# Editing an antibody Fv against a Prochlorococcus DUF2555 protein

A lone tryptophan, set in a helix near a loop rich in aspartate and asparagine, marks this site on a DUF2555 domain-containing protein from Prochlorococcus. All structures and binding outcomes here were predicted computationally, and none was measured in an assay.

Target: MKFISENQISAELVNSFDEEMTIELAKRLEEDNYNTPFDGLKDWHLLRALAINRPELTTNYIHLLDQEPFDEN

Starting Fv: VH: EVHLVESGGGLVQPGRSLRLSCAASGFTFSRYFMHWVRQAPGKGLEWVSDINRNGDYTGYADSVKGRFTVSRDNAKNSLYLQMNSLRGEDTAIYYCAKLLIIFGSGPSLAMDVWGQGTTVTVSS VL: DIQMTQSPILLSASVGDRVTITCRASQSISYYLNWYQQRTNGSPRLLIYAASSLYSGVPSRFSGSGSGTDFTLTINSLQPDDEADYYCQQLDEDSGYTFGAGTRLEIK

Computed backbone of the complex, before any changes:
């Protein structure tokens, strides 16, 4: 199974992030134009892991985690 | 209300082409991945194709790869399936479906809205 | 690729019964499994997503369980309108969206 969850994001990956990487992650999530829905979910979970473990990086991007499942009906 | 309507099905000879359309209403079409799923007579559901939000990335089942092309026109709220080199085994009801993405602690994907289908019959 | 095996192929039961339909994946798919209903001459309808989460508007007599490779759809207190074909569907980044072959539920 290659569908990424919180449990598949390593501490090494999270600790490797800097401000530039976080800006690019947030930009991808804001643009929301992923090739596949799996890619979008991976970035969402990565931002969530950063918000938990590296909150100094994500202060300006927390709103990207508050997205509701989109169902206009 | 959320609504998907397929059209363009018909009876065609093997080797010919058809273009299916799916008209969407009641939701922001451009925000959703869209899918084609087909069902041969008396058979189960078979995933055929998908397309991302802006239409620049597409996927296909091996059985249709190289013959079918999915596209979308977000300004017209429409999804399309161009079917070339049709074969008897392509005979089916073709459905379009909207992909729901569920975020949070249990993230998932599901086809939450389906059209009524359009029938394609490929016969000599 | 992931193969999905549904059983039974055909199930016959009476109004009020409790029935189960099973779906087995050829390799672990965690909880990434959906259940759909399709009545005669109807379109598929989402019932359960993420193995056990009930989709909005679906009656609570439908439930899903399982993880990994073995999944069940349970219908408590069958109603006449539950006569339909039922499909599981796996979701995987590499295998995509694979449906089981279906289970036909007939009401006696």
């Amino acid at each position: 199974m290659k569908f990424i969850s919180e449990n598949q994001i390593s501490a090494e990956l999270v600790n490797s992030f800097d401000e530039e990487m976080t800006i690019e992650l947030a930009k991808r999530l804001e643009e929301d134009n992923y090739n596949t829905p799996f890619d979008g979910l991976k970035d969402w979970h990565l931002l969530r892991a950063l918000a938990i473990n590296r909150p100094e990086l994500t202060t300006n991007y927390i709103h990207l985690l508050d997205q509701e499942p989109f169902d206009e009906n | 209300e959320v609504h998907l309507v397929e059209s363009g099905g018909g009876l065609v000879q093997p080797g010919r082409s058809l273009r299916l359309s799916c008209a969407a209403s009641g939701f922001t079409f451009s925000r959703y991945f869209m899918h084609w799923v087909r069902q041969a007579p008396g058979k189960g559901l078979e995933w055929v194709s998908d397309i991302n939000r802006n239409g620049d990335y597409t996927g296909y089942a091996d059985s249709v790869k190289g013959r079918f092309t999915v596209s979308r026109d977000n300004a017209k709220n429409s999804l399309y399936l161009q079917m070339n080199s049709l074969r008897g085994e392509d005979t089916a009801i073709y459905y379009c479906a909207k992909l729901l993405i569920i975020f949070g602690s249990g993230p998932s994907l599901a086809m939450d809205v389906w059209g009524q289908g359009t029938t394609v019959t490929v016969s000599s | 690729d992931i193969q999905m095996t549904q059983s039974p192929i055909l199930l016959s039961a009476s109004v009020g019964d409790r029935v189960t339909i099973t779906c087995r994946a050829s390799q672990s798919i965690s909880y990434y499994l959906n259940w759909y209903q399709q009545r005669t001459n109807g379109s598929p309808r989402l019932l359960i997503y993420a193995a056990s989460s009930l989709y909005s508007g679906v009656p609570s007599r439908f439930s899903g369980s399982g993880s990994g490779t073995d999944f069940t759809l349970t219908i408590n207190s069958l109603q006449p309108d539950d006569e339909a074909d039922y499909y599981c569907q796996q979701l995987d980044e590499d295998s995509g969206y694979t449906f089981g072959a279906g289970t036909r539920l007939e009401i006696k």

H: and L: denote the antibody's heavy and light chains, numbered sequentially; unprefixed residues belong to the target. Each variant was built on and compared with the baseline, the best design up to that point.

Variant 1. H:I101Y + L:S28V + L:E93R left predicted binding about the same. In CDR-H3, H:Tyr101 covered Pro37 and Leu41 as isoleucine had, while position L:28 stayed off the target. The CDR-L3 charge reversal traded a salt bridge with Lys42 for one with Asp39, possibly an even exchange, and the pose shifted.

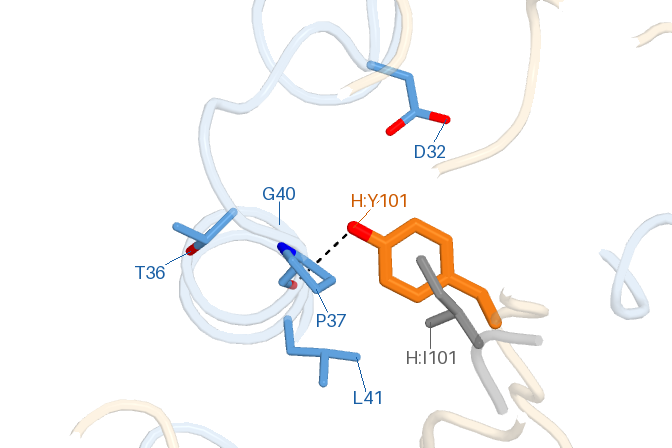
H:I101Y near Pro37 and Leu41, with the old side chain gray, the new one orange and target residues blue. Only one of the repeated predictions is pictured each time, with dashes for its possible hydrogen bonds; the text counts only contacts that most of the models share.

Variant 2. With H:Y32W + L:L91P + L:D94T, the modelled interface deteriorated. H:Trp32 in CDR-H1 still lay against Phe70 but lacked tyrosine's hydrogen bond to its backbone. L:Pro91 reached Phe38, and position L:94 only grazed the target. CDR-H3 lost packing on Leu41 and His45, which may have added to the cost.

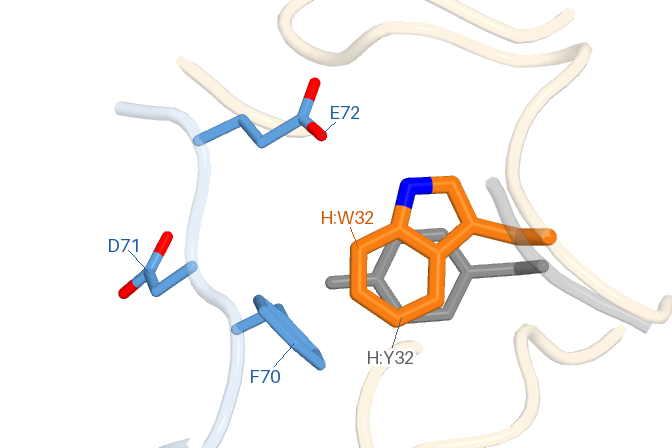
H:Y32W beside Phe70, Asp71 and Glu72.

Variant 3. H:F33M + H:R53Y + H:K98Y was predicted to be severely damaging, and the model could not place the antibody reliably. H:Phe33 had covered Asn35, Thr36 and Pro37, H:Arg53 had formed a salt bridge with Asp32, and H:Lys98 had merely brushed Phe70. Losing the ring over that loop is a plausible cause, but was not tested alone.

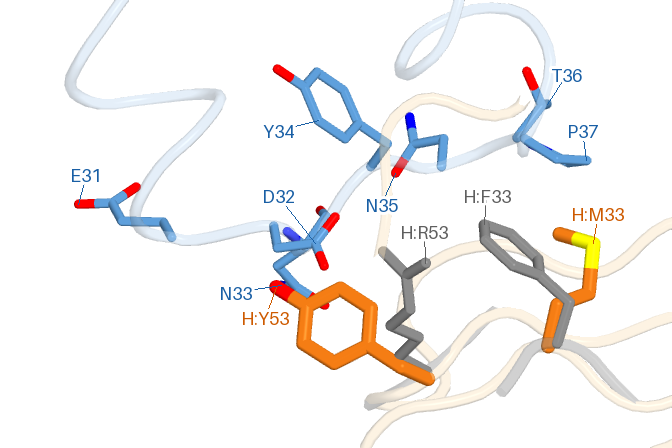
H:F33M + H:R53Y laid onto the baseline pose, near Asp32 and Asn35 to Pro37.

Variant 4. H:F27L + H:R53L was predicted to be tolerated. Position H:27 lost contact with Glu72, and H:Leu53 in CDR-H2 rested against Asp32 without arginine's salt bridge or hydrogen bond. H:Arg31 took over the pairing with Asp32, perhaps compensating.

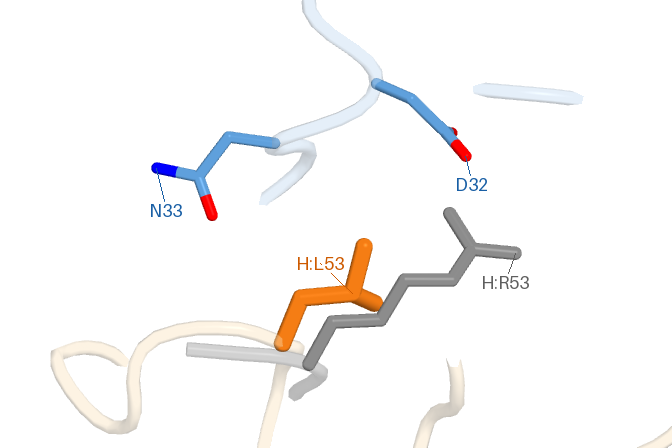
H:R53L beside Asp32 and Asn33.

Variant 5. Predicted binding was stronger with H:R53K + H:I101E, which became the baseline. Lysine preserved the Asp32 salt bridge, whereas H:Glu101 gave up most of isoleucine's packing on Pro37 and Leu41. In a shifted pose, H:Asp56 hydrogen-bonded to Asn33, H:Leu100 met Phe70 and L:Leu91 met Phe38. The gain may have come from this reseating.

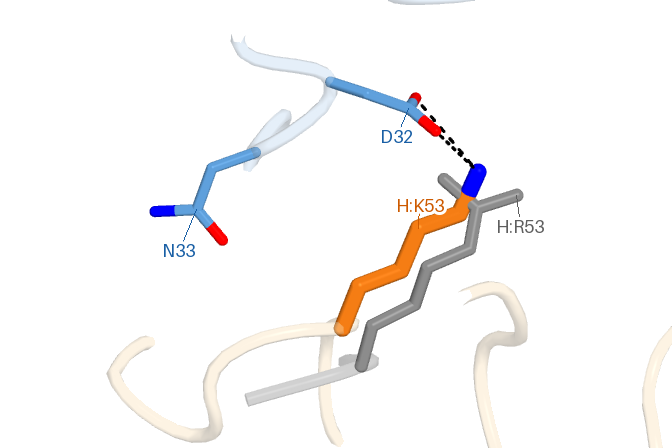
H:R53K beside Asp32 and Asn33.

Variant 6. H:F27E + H:Y57S + H:F103M made predicted binding much weaker. H:Phe103 in CDR-H3 had lain on Leu41 and Trp44; methionine sat instead against Leu64 and Gln67 as the pose moved. H:Ser57 gained a hydrogen bond to the Asn35 backbone, but the H:Asp56 bond to Asn33 disappeared. Position H:27 made no lasting contact either way. A flexible chain may replace a flat ring poorly on this hydrophobic patch.

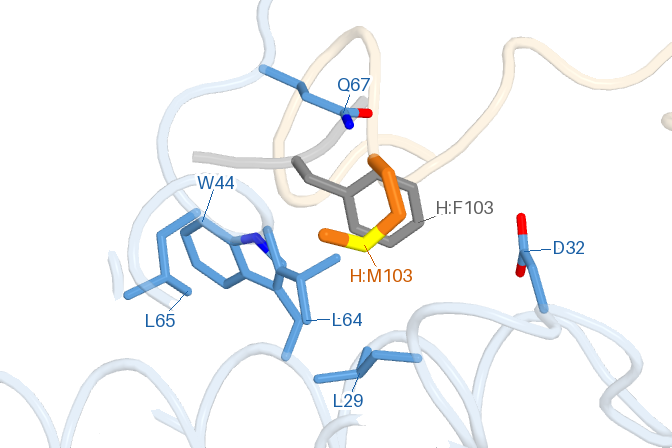
H:F103M near Trp44, Leu64 and Gln67, with the baseline binder laid onto the new pose.

Variant 7. The modelled interface deteriorated with H:F103L + L:Y97S. Leucine retained Trp44 but lost Leu41, and L:Ser97 gave up tyrosine's faint contact with Pro37 and Phe38. The shifted pose also put H:Asp112 near the like-charged Asp71. Hydrophobicity alone seemed insufficient at H:103, although the edits were not separated.

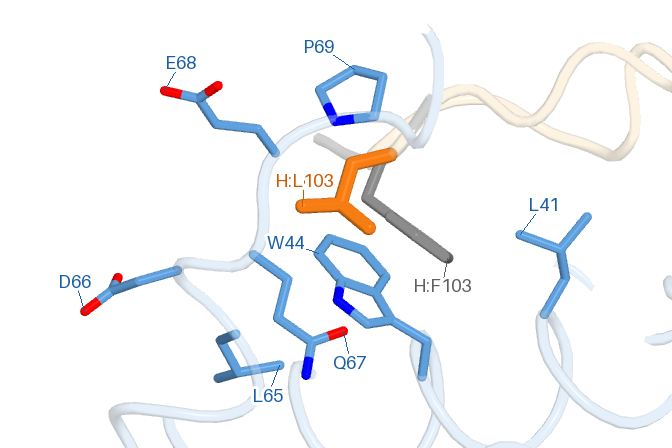
H:F103L near Leu41, Trp44 and Gln67.

Variant 8. H:N54S + H:L99F + H:S105M improved the modelled interface and was carried forward. H:Ser54 kept the hydrogen bonding to Asn33, and H:Phe99 took over leucine's place on Pro37. Serine at H:105 had made no stable contact, but methionine reached Trp44 and Arg48. The pose adjusted, bringing H:Phe103 onto Gly40 and taking H:Leu109 off Leu41. Extra coverage of the helix may have helped, since methionine can mould itself to a ring and an arginine's hydrocarbon stem.

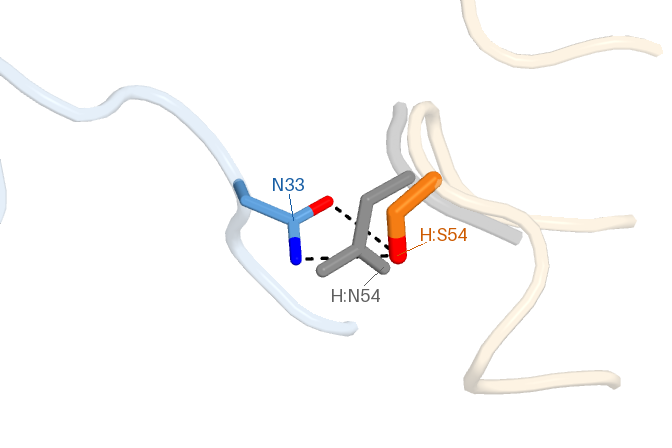
H:N54S beside Asn33.

Variant 9. For H:N52W + H:F103Y + L:Y97T, predicted binding was far weaker, with no dependable placement. H:Asn52 in CDR-H2 had hydrogen-bonded to the Tyr34 backbone and touched Asn35, where a bulky tryptophan might not fit. H:Phe103 had nestled among Gly40, Leu41, Trp44 and Gln67, while L:Tyr97 had been peripheral. Without a pose, the cause remained uncertain.

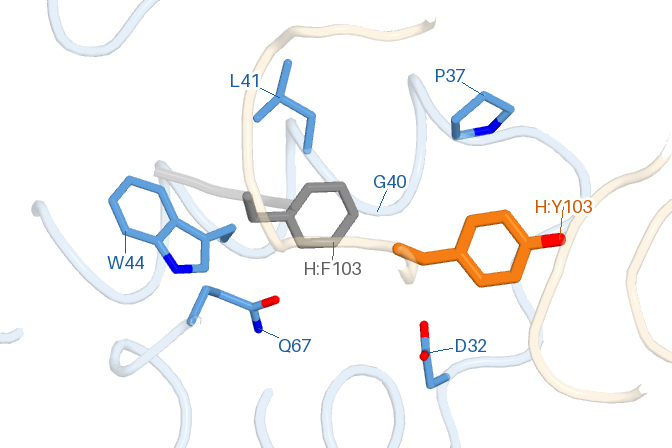
H:F103Y laid onto the baseline pose, among Gly40, Leu41, Trp44 and Gln67.

Variant 10. H:S54A + H:F103Y + H:M105S was predicted to be damaging. Alanine kept only its backbone hydrogen bond to Asn33, and H:Ser105 abandoned Trp44 and Arg48. H:Tyr103 held Leu41 and Trp44 but lost Gly40 and Gln67 in a shifted pose, suggesting that its hydroxyl suited the patch poorly. Any of these losses could have mattered.

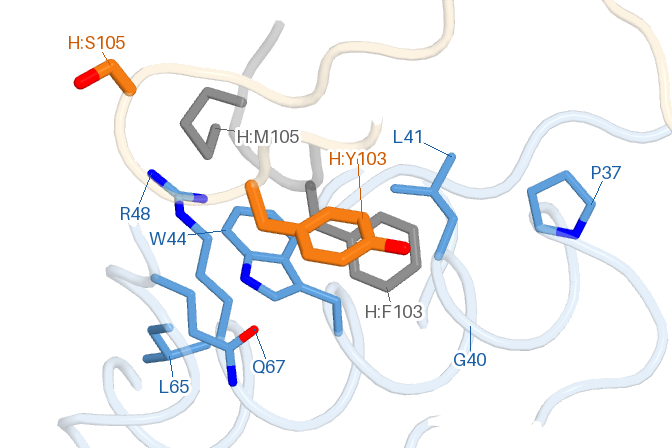
H:F103Y + H:M105S near Leu41, Trp44 and Arg48.

Variant 11. H:G106K + H:A110G + L:S30N strengthened predicted binding and became the baseline. None of these positions, in CDR-H3 and CDR-L1, held a lasting contact before or after, so contacts did not explain the gain. An effect on loop shape was possible.

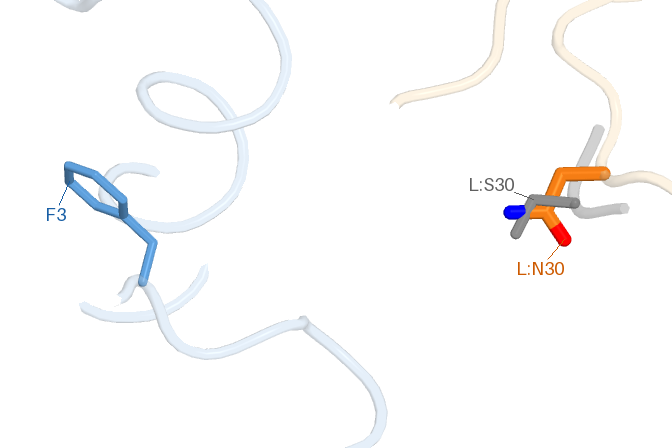
L:S30N with the target's Phe3.

Variant 12. Predicted binding weakened with H:S54T + H:F103S + L:Y55T. Threonine preserved the hydrogen bonding to Asn33, and position L:55 in CDR-L2 stayed clear of the target. H:Ser103 touched only Trp44, leaving Gly40, Leu41 and Gln67, and H:Glu101 slipped off Pro37. Removing the ring was the likeliest cost.

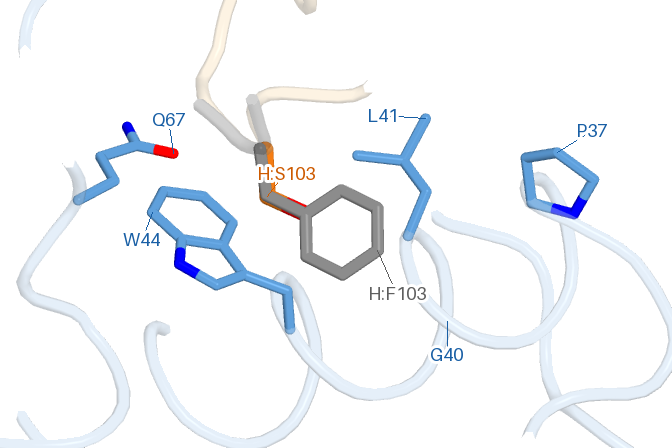
H:F103S near Gly40, Leu41, Trp44 and Gln67.

Variant 13. With H:K53P + H:S54N + H:E101K, the modelled interface deteriorated. H:Lys101 turned a like-charge encounter with Asp32 into a salt bridge, but H:Pro53 surrendered the existing one. H:Asn54 lacked serine's backbone bond to Asn33, H:Asp56 also let go of Asn33, and H:Met105 left Trp44 and His45. Since leucine had been tolerated at H:53, proline may have distorted CDR-H2 beyond simply removing a charge.

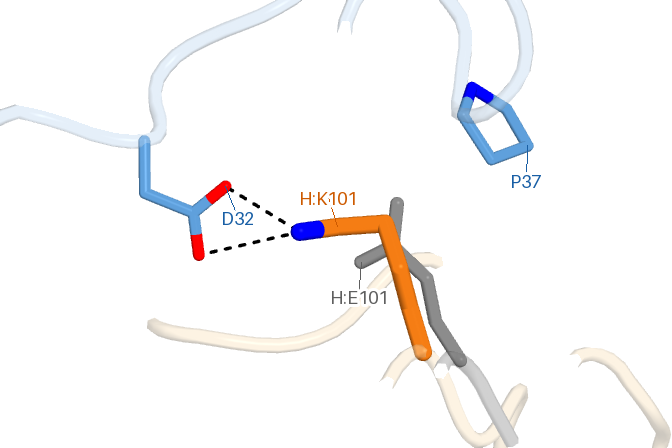
H:E101K beside Asp32 and Pro37.

Variant 14. H:L100A + H:I102E weakened predicted binding. Position H:100 was already off the target, but H:Ile102 had rested on Gln67 and Pro69, and glutamate lost that contact. The target's acidic tail may have repelled it. As the pose shifted, H:Met105 also withdrew from Trp44 and His45.

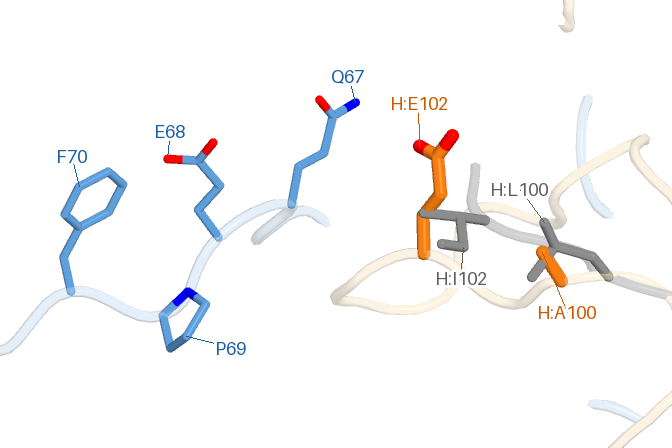
H:L100A + H:I102E near Gln67, Glu68, Pro69 and Phe70.

Variant 15. H:R31L + H:L109M + L:Y55M left the modelled interface about as good as before. H:Leu31 reached Phe70, where arginine had no stable contact, and H:Met109 settled on Pro37 and Leu41, where leucine had only skimmed Pro37 and Phe38. Position L:55 remained uninvolved. The added packing brought no evident benefit, and the baseline stood.

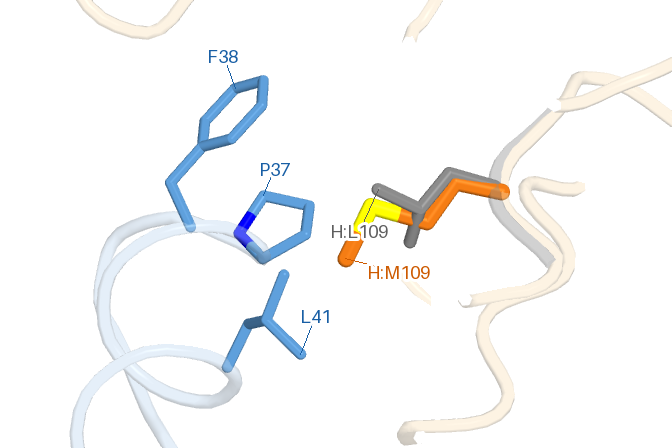
H:L109M near Pro37, Phe38 and Leu41.

The best design was variant 11, carrying H:R53K + H:N54S + H:L99F + H:I101E + H:S105M + H:G106K + H:A110G + L:S30N. Its predicted binding was much stronger than that of the starting Fv, and its interface was modelled with confidence.

Final Fv: VH: EVHLVESGGGLVQPGRSLRLSCAASGFTFSRYFMHWVRQAPGKGLEWVSDINKSGDYTGYADSVKGRFTVSRDNAKNSLYLQMNSLRGEDTAIYYCAKFLEIFGMKPSLGMDVWGQGTTVTVSS VL: DIQMTQSPILLSASVGDRVTITCRASQSINYYLNWYQQRTNGSPRLLIYAASSLYSGVPSRFSGSGSGTDFTLTINSLQPDDEADYYCQQLDEDSGYTFGAGTRLEIK

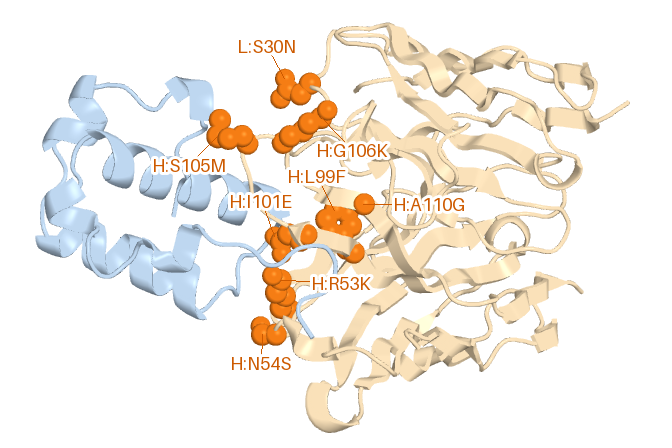
The final complex, with the target pale blue, the binder pale orange and side chains differing from the start as orange spheres.

For this target, the predictions favored hydrophobic CDR-H3 side chains across the helical face: phenylalanine at H:103 against Gly40, Leu41 and Trp44, methionine at H:105 along Trp44, His45 and Arg48, and isoleucine at H:102 on the adjacent Gln67 and Pro69. H:Phe33 and H:Phe99 covered Pro37, while L:Tyr32 and L:Glu93 flanked Phe38.

Along Asp32 to Asn35, the favored arrangement was polar: H:Lys53 paired with Asp32, and compact hydrogen-bonding side chains at H:52, H:54 and H:56 gathered around Asn33. Charge matching alone was a poor guide, since the best design kept H:Glu101 near Asp32.

Because edits always came in groups, these preferences remained inferences. The predictions argued most consistently against replacing H:Phe103, and more tentatively against losing H:Phe33, shortening H:Met105, or placing bulk at H:52, proline at H:53 or an acid at H:102.